A minibinder against a bacterial CTP pyrophosphohydrolase

The starting design was a 65-residue helical minibinder, set against strands and loops of a bacterial CTP pyrophosphohydrolase. All structures and binding outcomes here were computed, and none was measured.

Target sequence: MSDIWYMVNVEAAIYKADKWLIIQRGLNEDHAPGMLSLVGGKVENAGIDQNILEKTLVREVREEVLLEIQNLNYLESKSFKTDDGKLVVDIVLTCEHKSGTATPVSKNEVEAVVWMTADEIIACDQVPGYLKETIKRADKIRLSL

Starting binder: VAKDFDNMSDEEIEEYAEELVKENPKANFFDLVKMLKEEVSDPEVLQRFKRALFPLFKAKLLAAQ

Modelled complex:
């Protein structure tokens, strides 16, 4: 019986006050080009290490949108298969904005950034349904803090 | 009669893209690309449609903030 291998992807649901950071993916991205999503990236080979989800998100958020984040907490995980057949575990952490101004670094990865309240996200027809559900859960947690 | 998407000029593609967004106000970028894939056979023409659609959705996003 062959082993089943998953790529691990992590995403940051970043809040600043009552707003969440939403990005538009670049047109030439391999997965979901042009779609509205959270900042994130793949867990890559960094040898044997601890807190690899958090370390990955801190790095990806810095590299993609020039933000520092803090208070990273597990929110949810999902699995799916990409169009080219790769198996993925996707893990979402809630994160608080610490410093910096959200700025796309490479248009190939991030075309645009916006800060939106949960109500604005839920009302936005461009936002996919699964992202609306993720933000609803995240915002309930934020409000309980 | 199906449109001849594969022979459209860039101007015709832009006009069709604008009409698609207007006629499908709740569709996102990915929804419209899926609709076009059912009718556009040439991948290069599909890419031209994506380039025409993309700025329209960026503008909608920025207006929503």
């Amino acid at each position: 019986m062959s082993d089943i291998w998953y790529m691990v992807n992590v995403e940051a649901a970043i809040y600043k006050a009552d707003k969440w950071l939403i990005i538009q993916r670049g047109l030439n991205e391999d997965h979901a080009p042009g779609m509205l999503s959270l900042v994130g990236g793949k867990v890559e080979n960094a040898g044997i290490d601890q807190n690899i989800l958090e370390k990955t998100l801190v790095r990806e958020v810095r590299e993609e949108v020039l933000l520092e984040i803090q208070n990273l907490n597990y929110l949810e995980s999902k699995s799916f298969k990409t169009d080219d057949g790769k198996l993925v575990v996707d893990i979402v952490l809630t994160c608080e904005h610490k410093s910096g101004t959200a700025t796309p670094v490479s248009k190939n990865e991030v075309e645009a950034v916006v800060w939106m309240t949960a109500d604005e996200i839920i009302a936005c027809d461009q936002v996919p349904g699964y992202l609306k559900e993720t933000i609803k859960r995240a915002d309930k947690i934020r409000l309980s803090l | 009669v199906a449109k001849d998407f594969d022979n459209m000029s860039d101007e015709e593609i832009e006009e069709y893209a604008e009409e698609l967004v207007k006629e499908n106000p709740k569709a996102n970028f990915f929804d419209l690309v899926k609709m076009l894939k059912e009718e556009v056979s040439d991948p290069e023409v599909l890419q031209r449609f994506k380039r025409a659609l993309f700025p329209l959705f960026k503008a909608k996003l920025l207006a929503a903030q």

Helix 3 of the binder supplied much of the interface. Its F54 lay against target Q24, G26, L27, G34 and E111, and its F57 met target Q126. Binder K58 formed a salt bridge with target E111, L61 rested on target L36 and V114, and the terminal Q65 also reached V114. On helix 2, F29 and F30 covered target L27 and P33 to M35, while binder loop residues K26 and N28 touched target D125 and Q126. Every swap below was made in the binder, starting from the current lead, the best design up to that point.

Trial 1. R51V replaced a helix 3 arginine that only grazed target L27. The predicted interaction with the target suffered, and the starting design remained the current lead. The variant had no reliable pose. Valine favors helices less than arginine does, which may have mattered more than the faint contact.

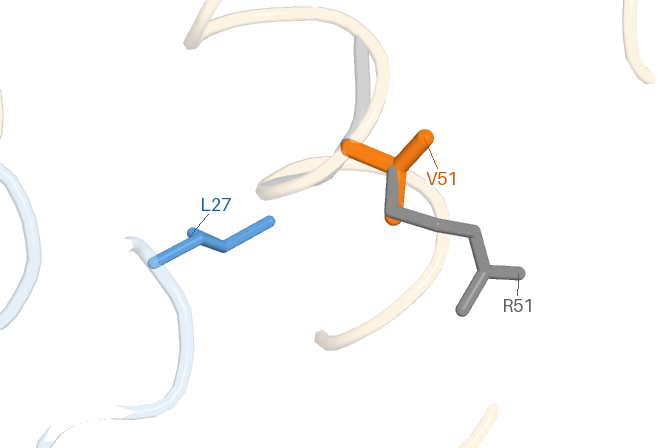
R51V near target L27, with the variant laid onto the earlier pose; the old side chain is gray, the new one orange and the target's residues blue. In every panel, a dashed line is a polar contact in that particular model; the text follows the consensus of the predictions, so the two can differ.

Trial 2. K26Y, N28L, Q47Y and L61I were made together. Binder K26 had touched target D125, binder N28 target Q126, and L61 target L36 and V114, while Q47 had brushed the target's own N28. This variant seemed, by prediction, to bind less strongly than the current lead and was dropped. Its placement was uncertain, and no single swap could be blamed.

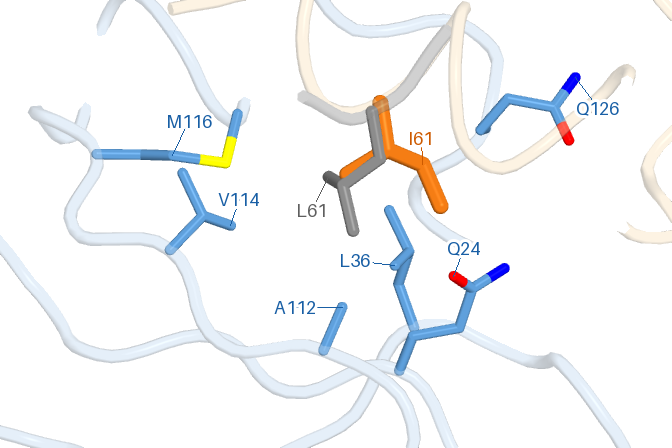
L61I with target Q24, L36, A112, V114, M116 and Q126.

Trial 3. Q65H put an imidazole ring at the binder's C-terminus, where glutamine had leaned on target V114. Predicted binding went down, and the swap was discarded. No dependable pose emerged to explain why.

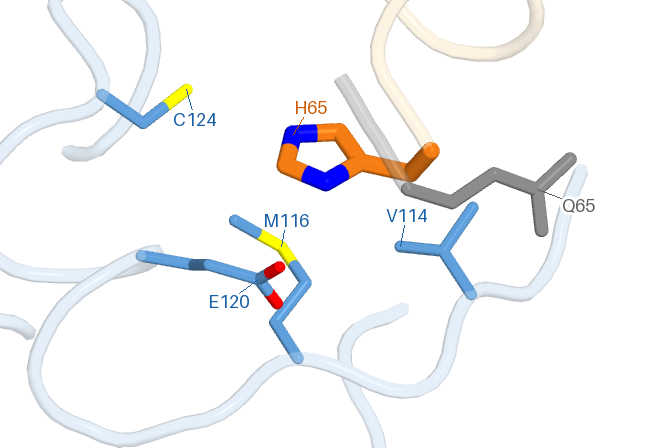
Q65H with target V114, M116, E120 and C124.

Trial 4. Q65M exchanged the same glutamine, beside target V114, for a flexible nonpolar chain. The model put this variant down as a likely looser binder, so the current lead stood. Again the binder could not be placed with confidence. Although methionine might seem a natural partner for valine, a polar amide may be better suited to a chain end.

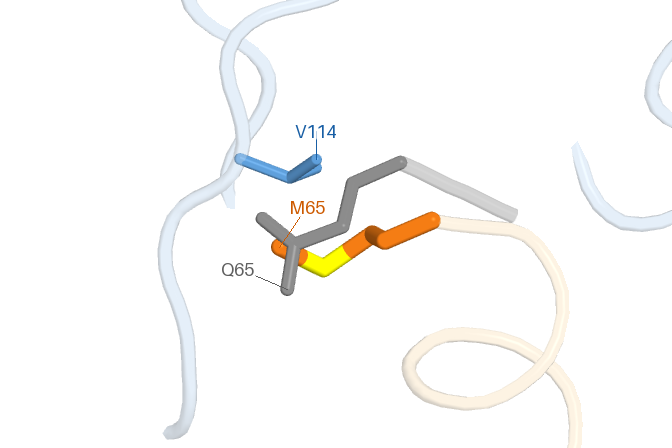
Q65M beside target V114.

Trial 5. F54D substituted a short, charged side chain for the ring that lay on target Q24, G26, L27, G34 and E111. The computed binding call was a loss, and the swap was not kept. The pose was unresolved. Aspartate plausibly gave up the nonpolar contact with target L27 while bringing a negative charge near target E111.

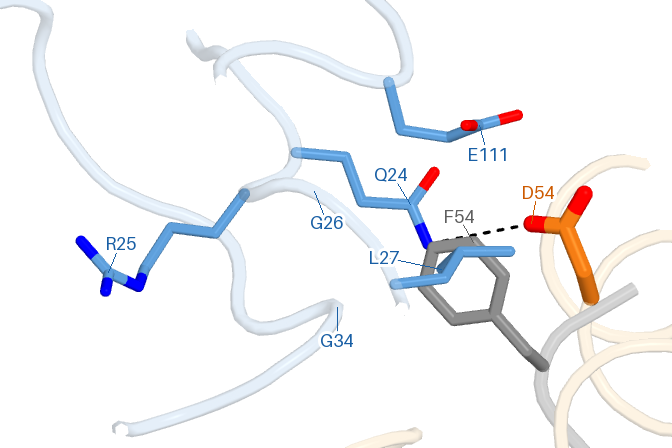
F54D with target Q24 to L27, G34 and E111.

Trial 6. F54H put a smaller, polar ring in place of the phenylalanine on that same patch. The modelled interaction suffered, leaving the current lead unchanged. There was no trustworthy pose, but together with aspartate the result suggested that this site disfavored polar groups, which are costly to remove from water without a hydrogen-bonding partner.

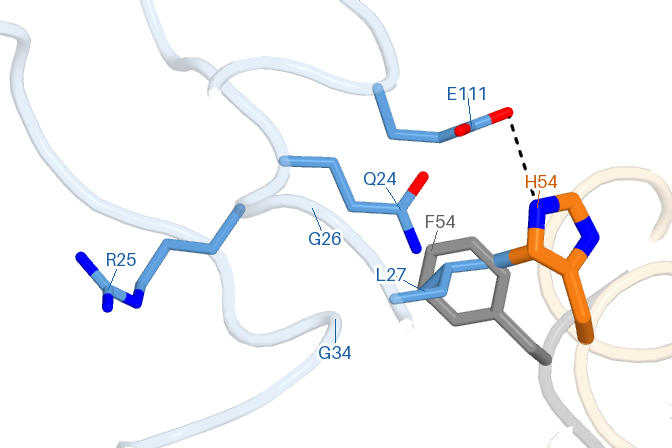
F54H with target Q24 to L27, G34 and E111.

Trial 7. P25D, F54I, K58P and L62Q came as a group. P25 had lightly touched target D125, and L62 target A112 and V114; F54 had covered the patch around target L27, and K58 had paired with target E111. The variant appeared to bind less strongly in the prediction and was set aside. No convincing pose was found. Proline removed the charge needed for the salt bridge and could have disrupted helix 3, so the trial said little about isoleucine at 54.

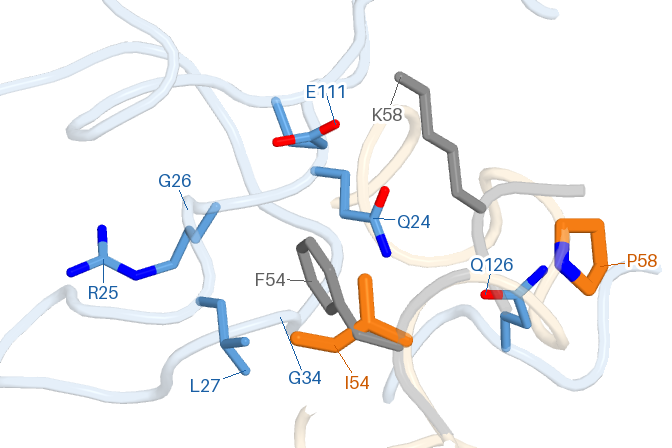
F54I and K58P, with the variant laid onto the earlier pose, near target Q24 to L27, G34, E111 and Q126.

Trial 8. K60S shortened a helix 3 lysine that had only marginal contact with target Q126. Expected binding fell, and lysine was retained. The variant lacked a settled pose, and so slight a contact did not explain the result. Serine's weaker preference for helices was one possible cause.

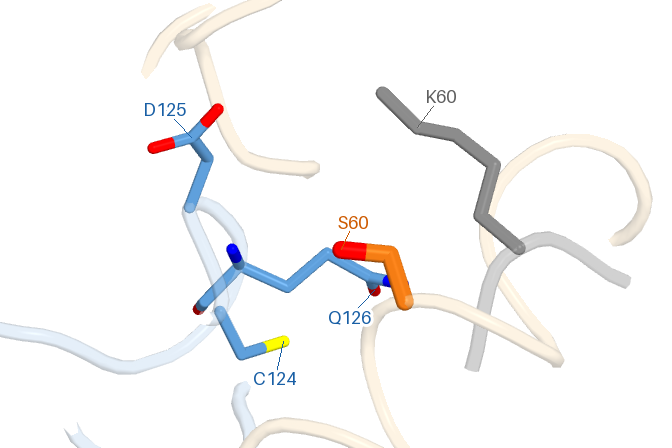
K60S, with the variant laid onto the earlier pose, near target C124, D125 and Q126.

Trial 9. F54L put a branched aliphatic side chain where the ring had met target Q24, G26, L27, G34 and E111. The variant was predicted to bind far more tightly and became the current lead. Leucine kept target Q24, L27 and E111 but no longer touched the two glycines. Elsewhere, binder N28 reached target M35, binder K50 reached target L27, and a backbone hydrogen bond to target Q126 appeared at binder A27 as the one at F57 disappeared. A smaller side chain that was still nonpolar probably let the surrounding surfaces settle together better.

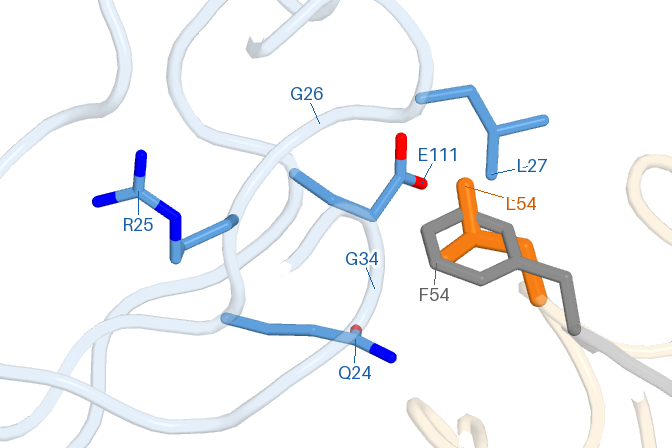
F54L with target Q24 to L27, G34 and E111.

Trial 10. R51K exchanged one long, positive side chain for another at a position that now rested on target L27. The computed call was essentially no change, and the current lead kept its arginine. Lysine made the same contact, suggesting that either residue's aliphatic stem could serve.

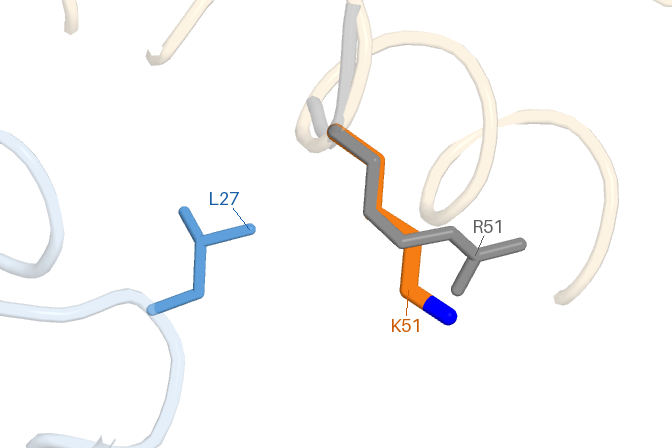
R51K beside target L27.

Trial 11. L61I, this time alone, moved the branch point of the side chain lying on target L36 and V114. The predicted interaction suffered badly, and the swap was rejected. The binder no longer had a reliable pose. Since the two residues are alike in size and hydrophobicity, leucine's shape or its greater preference for helices probably mattered.

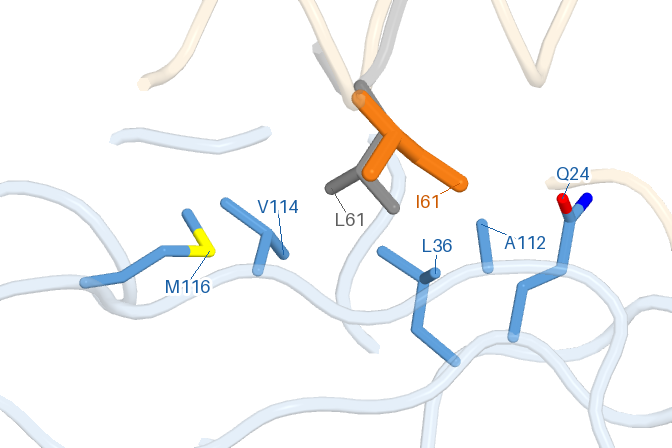
L61I with target Q24, L36, A112, V114 and M116.

Trial 12. Q65I placed a branched nonpolar residue at the terminus, where glutamine touched target V114. This variant seemed in the model to bind far less strongly than the current lead and was not carried forward. Isoleucine kept target V114 and added M116 and E120, and binder L61 also reached target M116. However, binder A27 and N28 lost their hold on target Q126, although F57 regained its backbone hydrogen bond there. Extra contact at the tip may have come at the expense of the binder's loop. Like histidine and methionine, isoleucine fell short of glutamine.

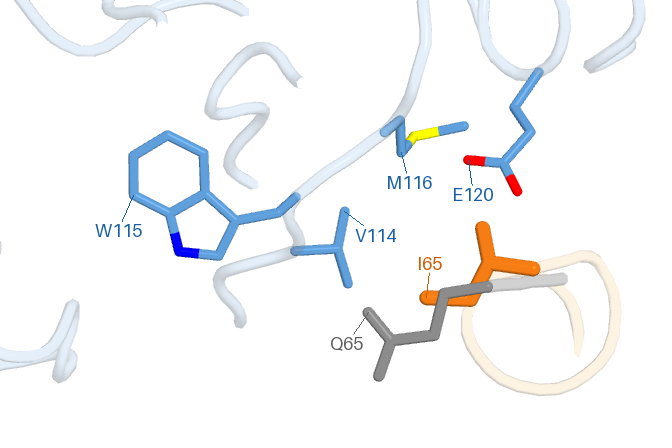
Q65I with target V114, W115, M116 and E120.

Trial 13. L61Q introduced an amide where leucine sat on target L36 and V114. Predicted binding dropped sharply, and leucine stayed. No firm pose was obtained. Glutamine suits helices but is a poor partner for two aliphatic residues, so this position appeared to need hydrophobicity as well as the shape isoleucine lacked.

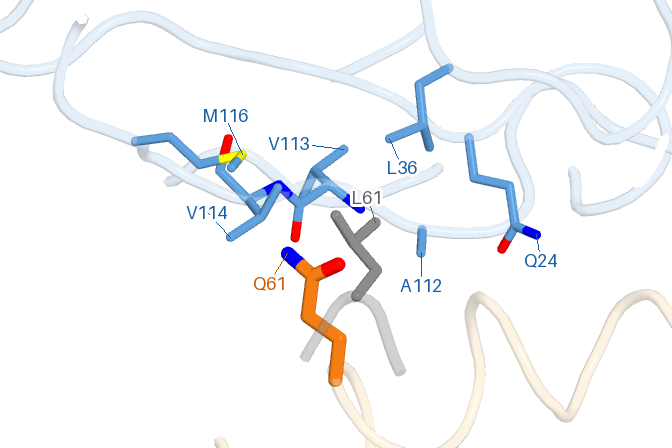
L61Q, with the variant laid onto the earlier pose, near target Q24, L36, A112 to V114 and M116.

Trial 14. L54N, K58S, L61V and Q65I were combined. L54 had touched target Q24, L27 and E111; K58, target E111 and A112; L61, target L36 and V114; and Q65, target V114. The model marked the variant as likely much looser, and the current lead held. The binder adopted a different pose. Its N54 hydrogen-bonded to the backbone of target P33, and S58 made a backbone hydrogen bond with target Q24. Binder V61 lay on target Q24, M35, L36 and Q126, and I65 on target L36 and V114. These contacts apparently did not make up for the lost salt bridge and leucine packing, though the swaps' effects could not be separated.

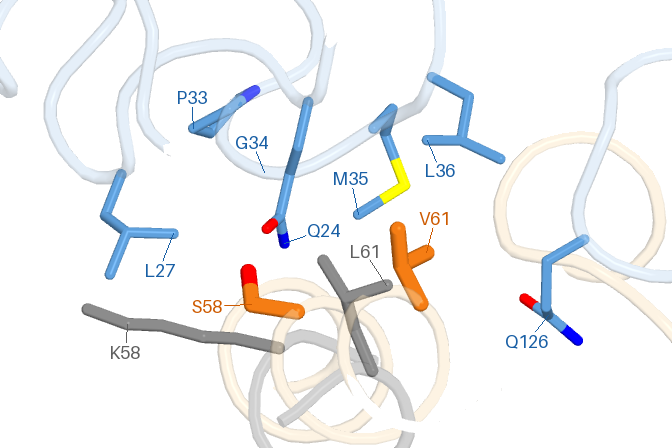
L61V and K58S, with the old binder laid onto the new pose, near target Q24, L27, P33 to L36 and Q126.

Trial 15. F30N replaced a helix 2 ring lying against target M35 with a small amide. The predicted binding call was a gain, and this variant became the current lead. Asparagine still touched target M35, while binder A27 lost its backbone hydrogen bond to target Q126. The contacts did not explain the improvement; perhaps the ring was bulkier than this spot needed.

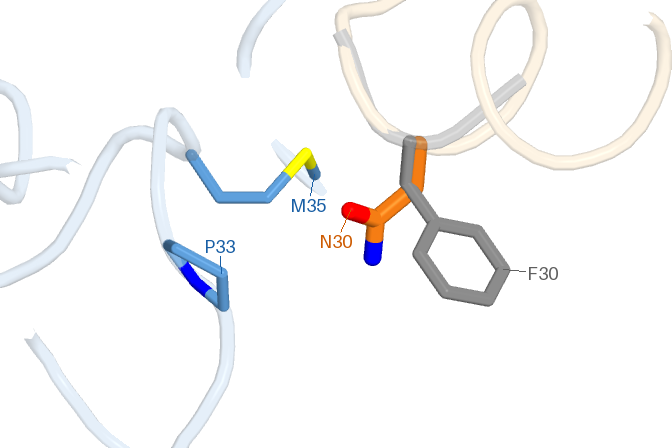
F30N with target P33 and M35.

Trial 16. L32A, V45T, L46M and F57Y were made together. The first three positions had no consistent target contact, while F57 lay against target Q126 and, in the current lead, again made a backbone hydrogen bond with it. The modelled interaction benefited, and all four swaps were kept. Y57 preserved both contacts, and the other three still had no steady contact. The added hydroxyl or altered packing within the binder might have helped, but no swap could be credited individually.

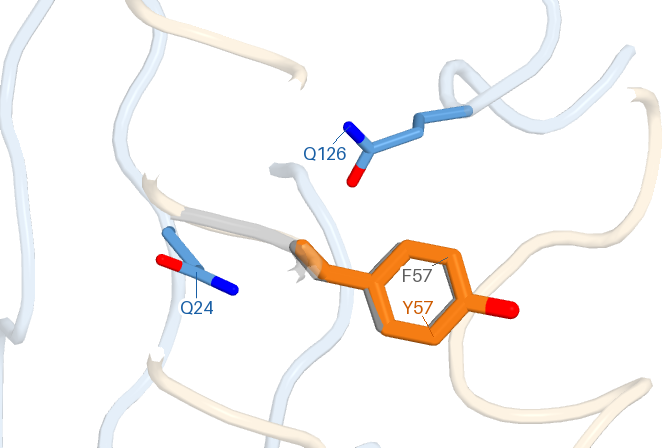
F57Y with target Q24 and Q126.

The best design overall carried F30N, L32A, V45T, L46M, F54L and F57Y. It had a confidently modelled interface and was predicted to bind far better than the start.

Final binder: VAKDFDNMSDEEIEEYAEELVKENPKANFNDAVKMLKEEVSDPETMQRFKRALLPLYKAKLLAAQ

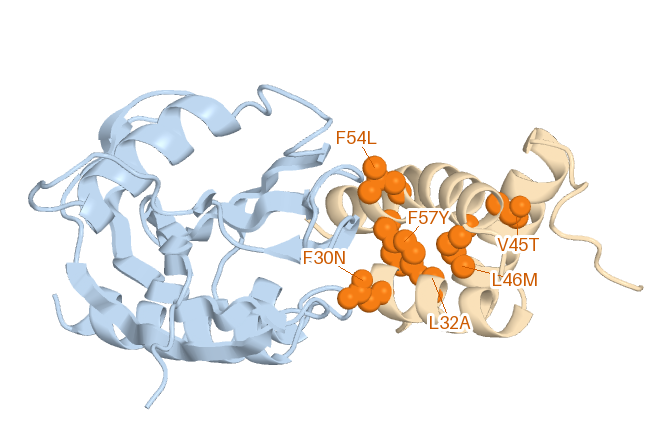
The whole final complex, with the target pale blue, the binder pale orange and the side chains that differ from the start as orange spheres.

For this target, the predictions favor a helix anchored by two leucines: binder L54 against target Q24, L27 and E111, and binder L61 against target L36 and V114. Between them, the best model has binder K58 salt-bridged to target E111, despite nearby target K107, and an aromatic residue at 57 against target Q126. Binder F29 covers target L27, P33 and G34, though neither it nor K58 was tested alone. Around this core, the predictions favor asparagine over phenylalanine at binder position 30 by target M35, arginine or lysine at 51 by target L27, lysine at 60, and glutamine at 65 by target V114. They argue against polar residues at binder 54 or 61, a return to phenylalanine at 54, isoleucine at 61, and added hydrophobic bulk at the C-terminus, even where it touches more of the target.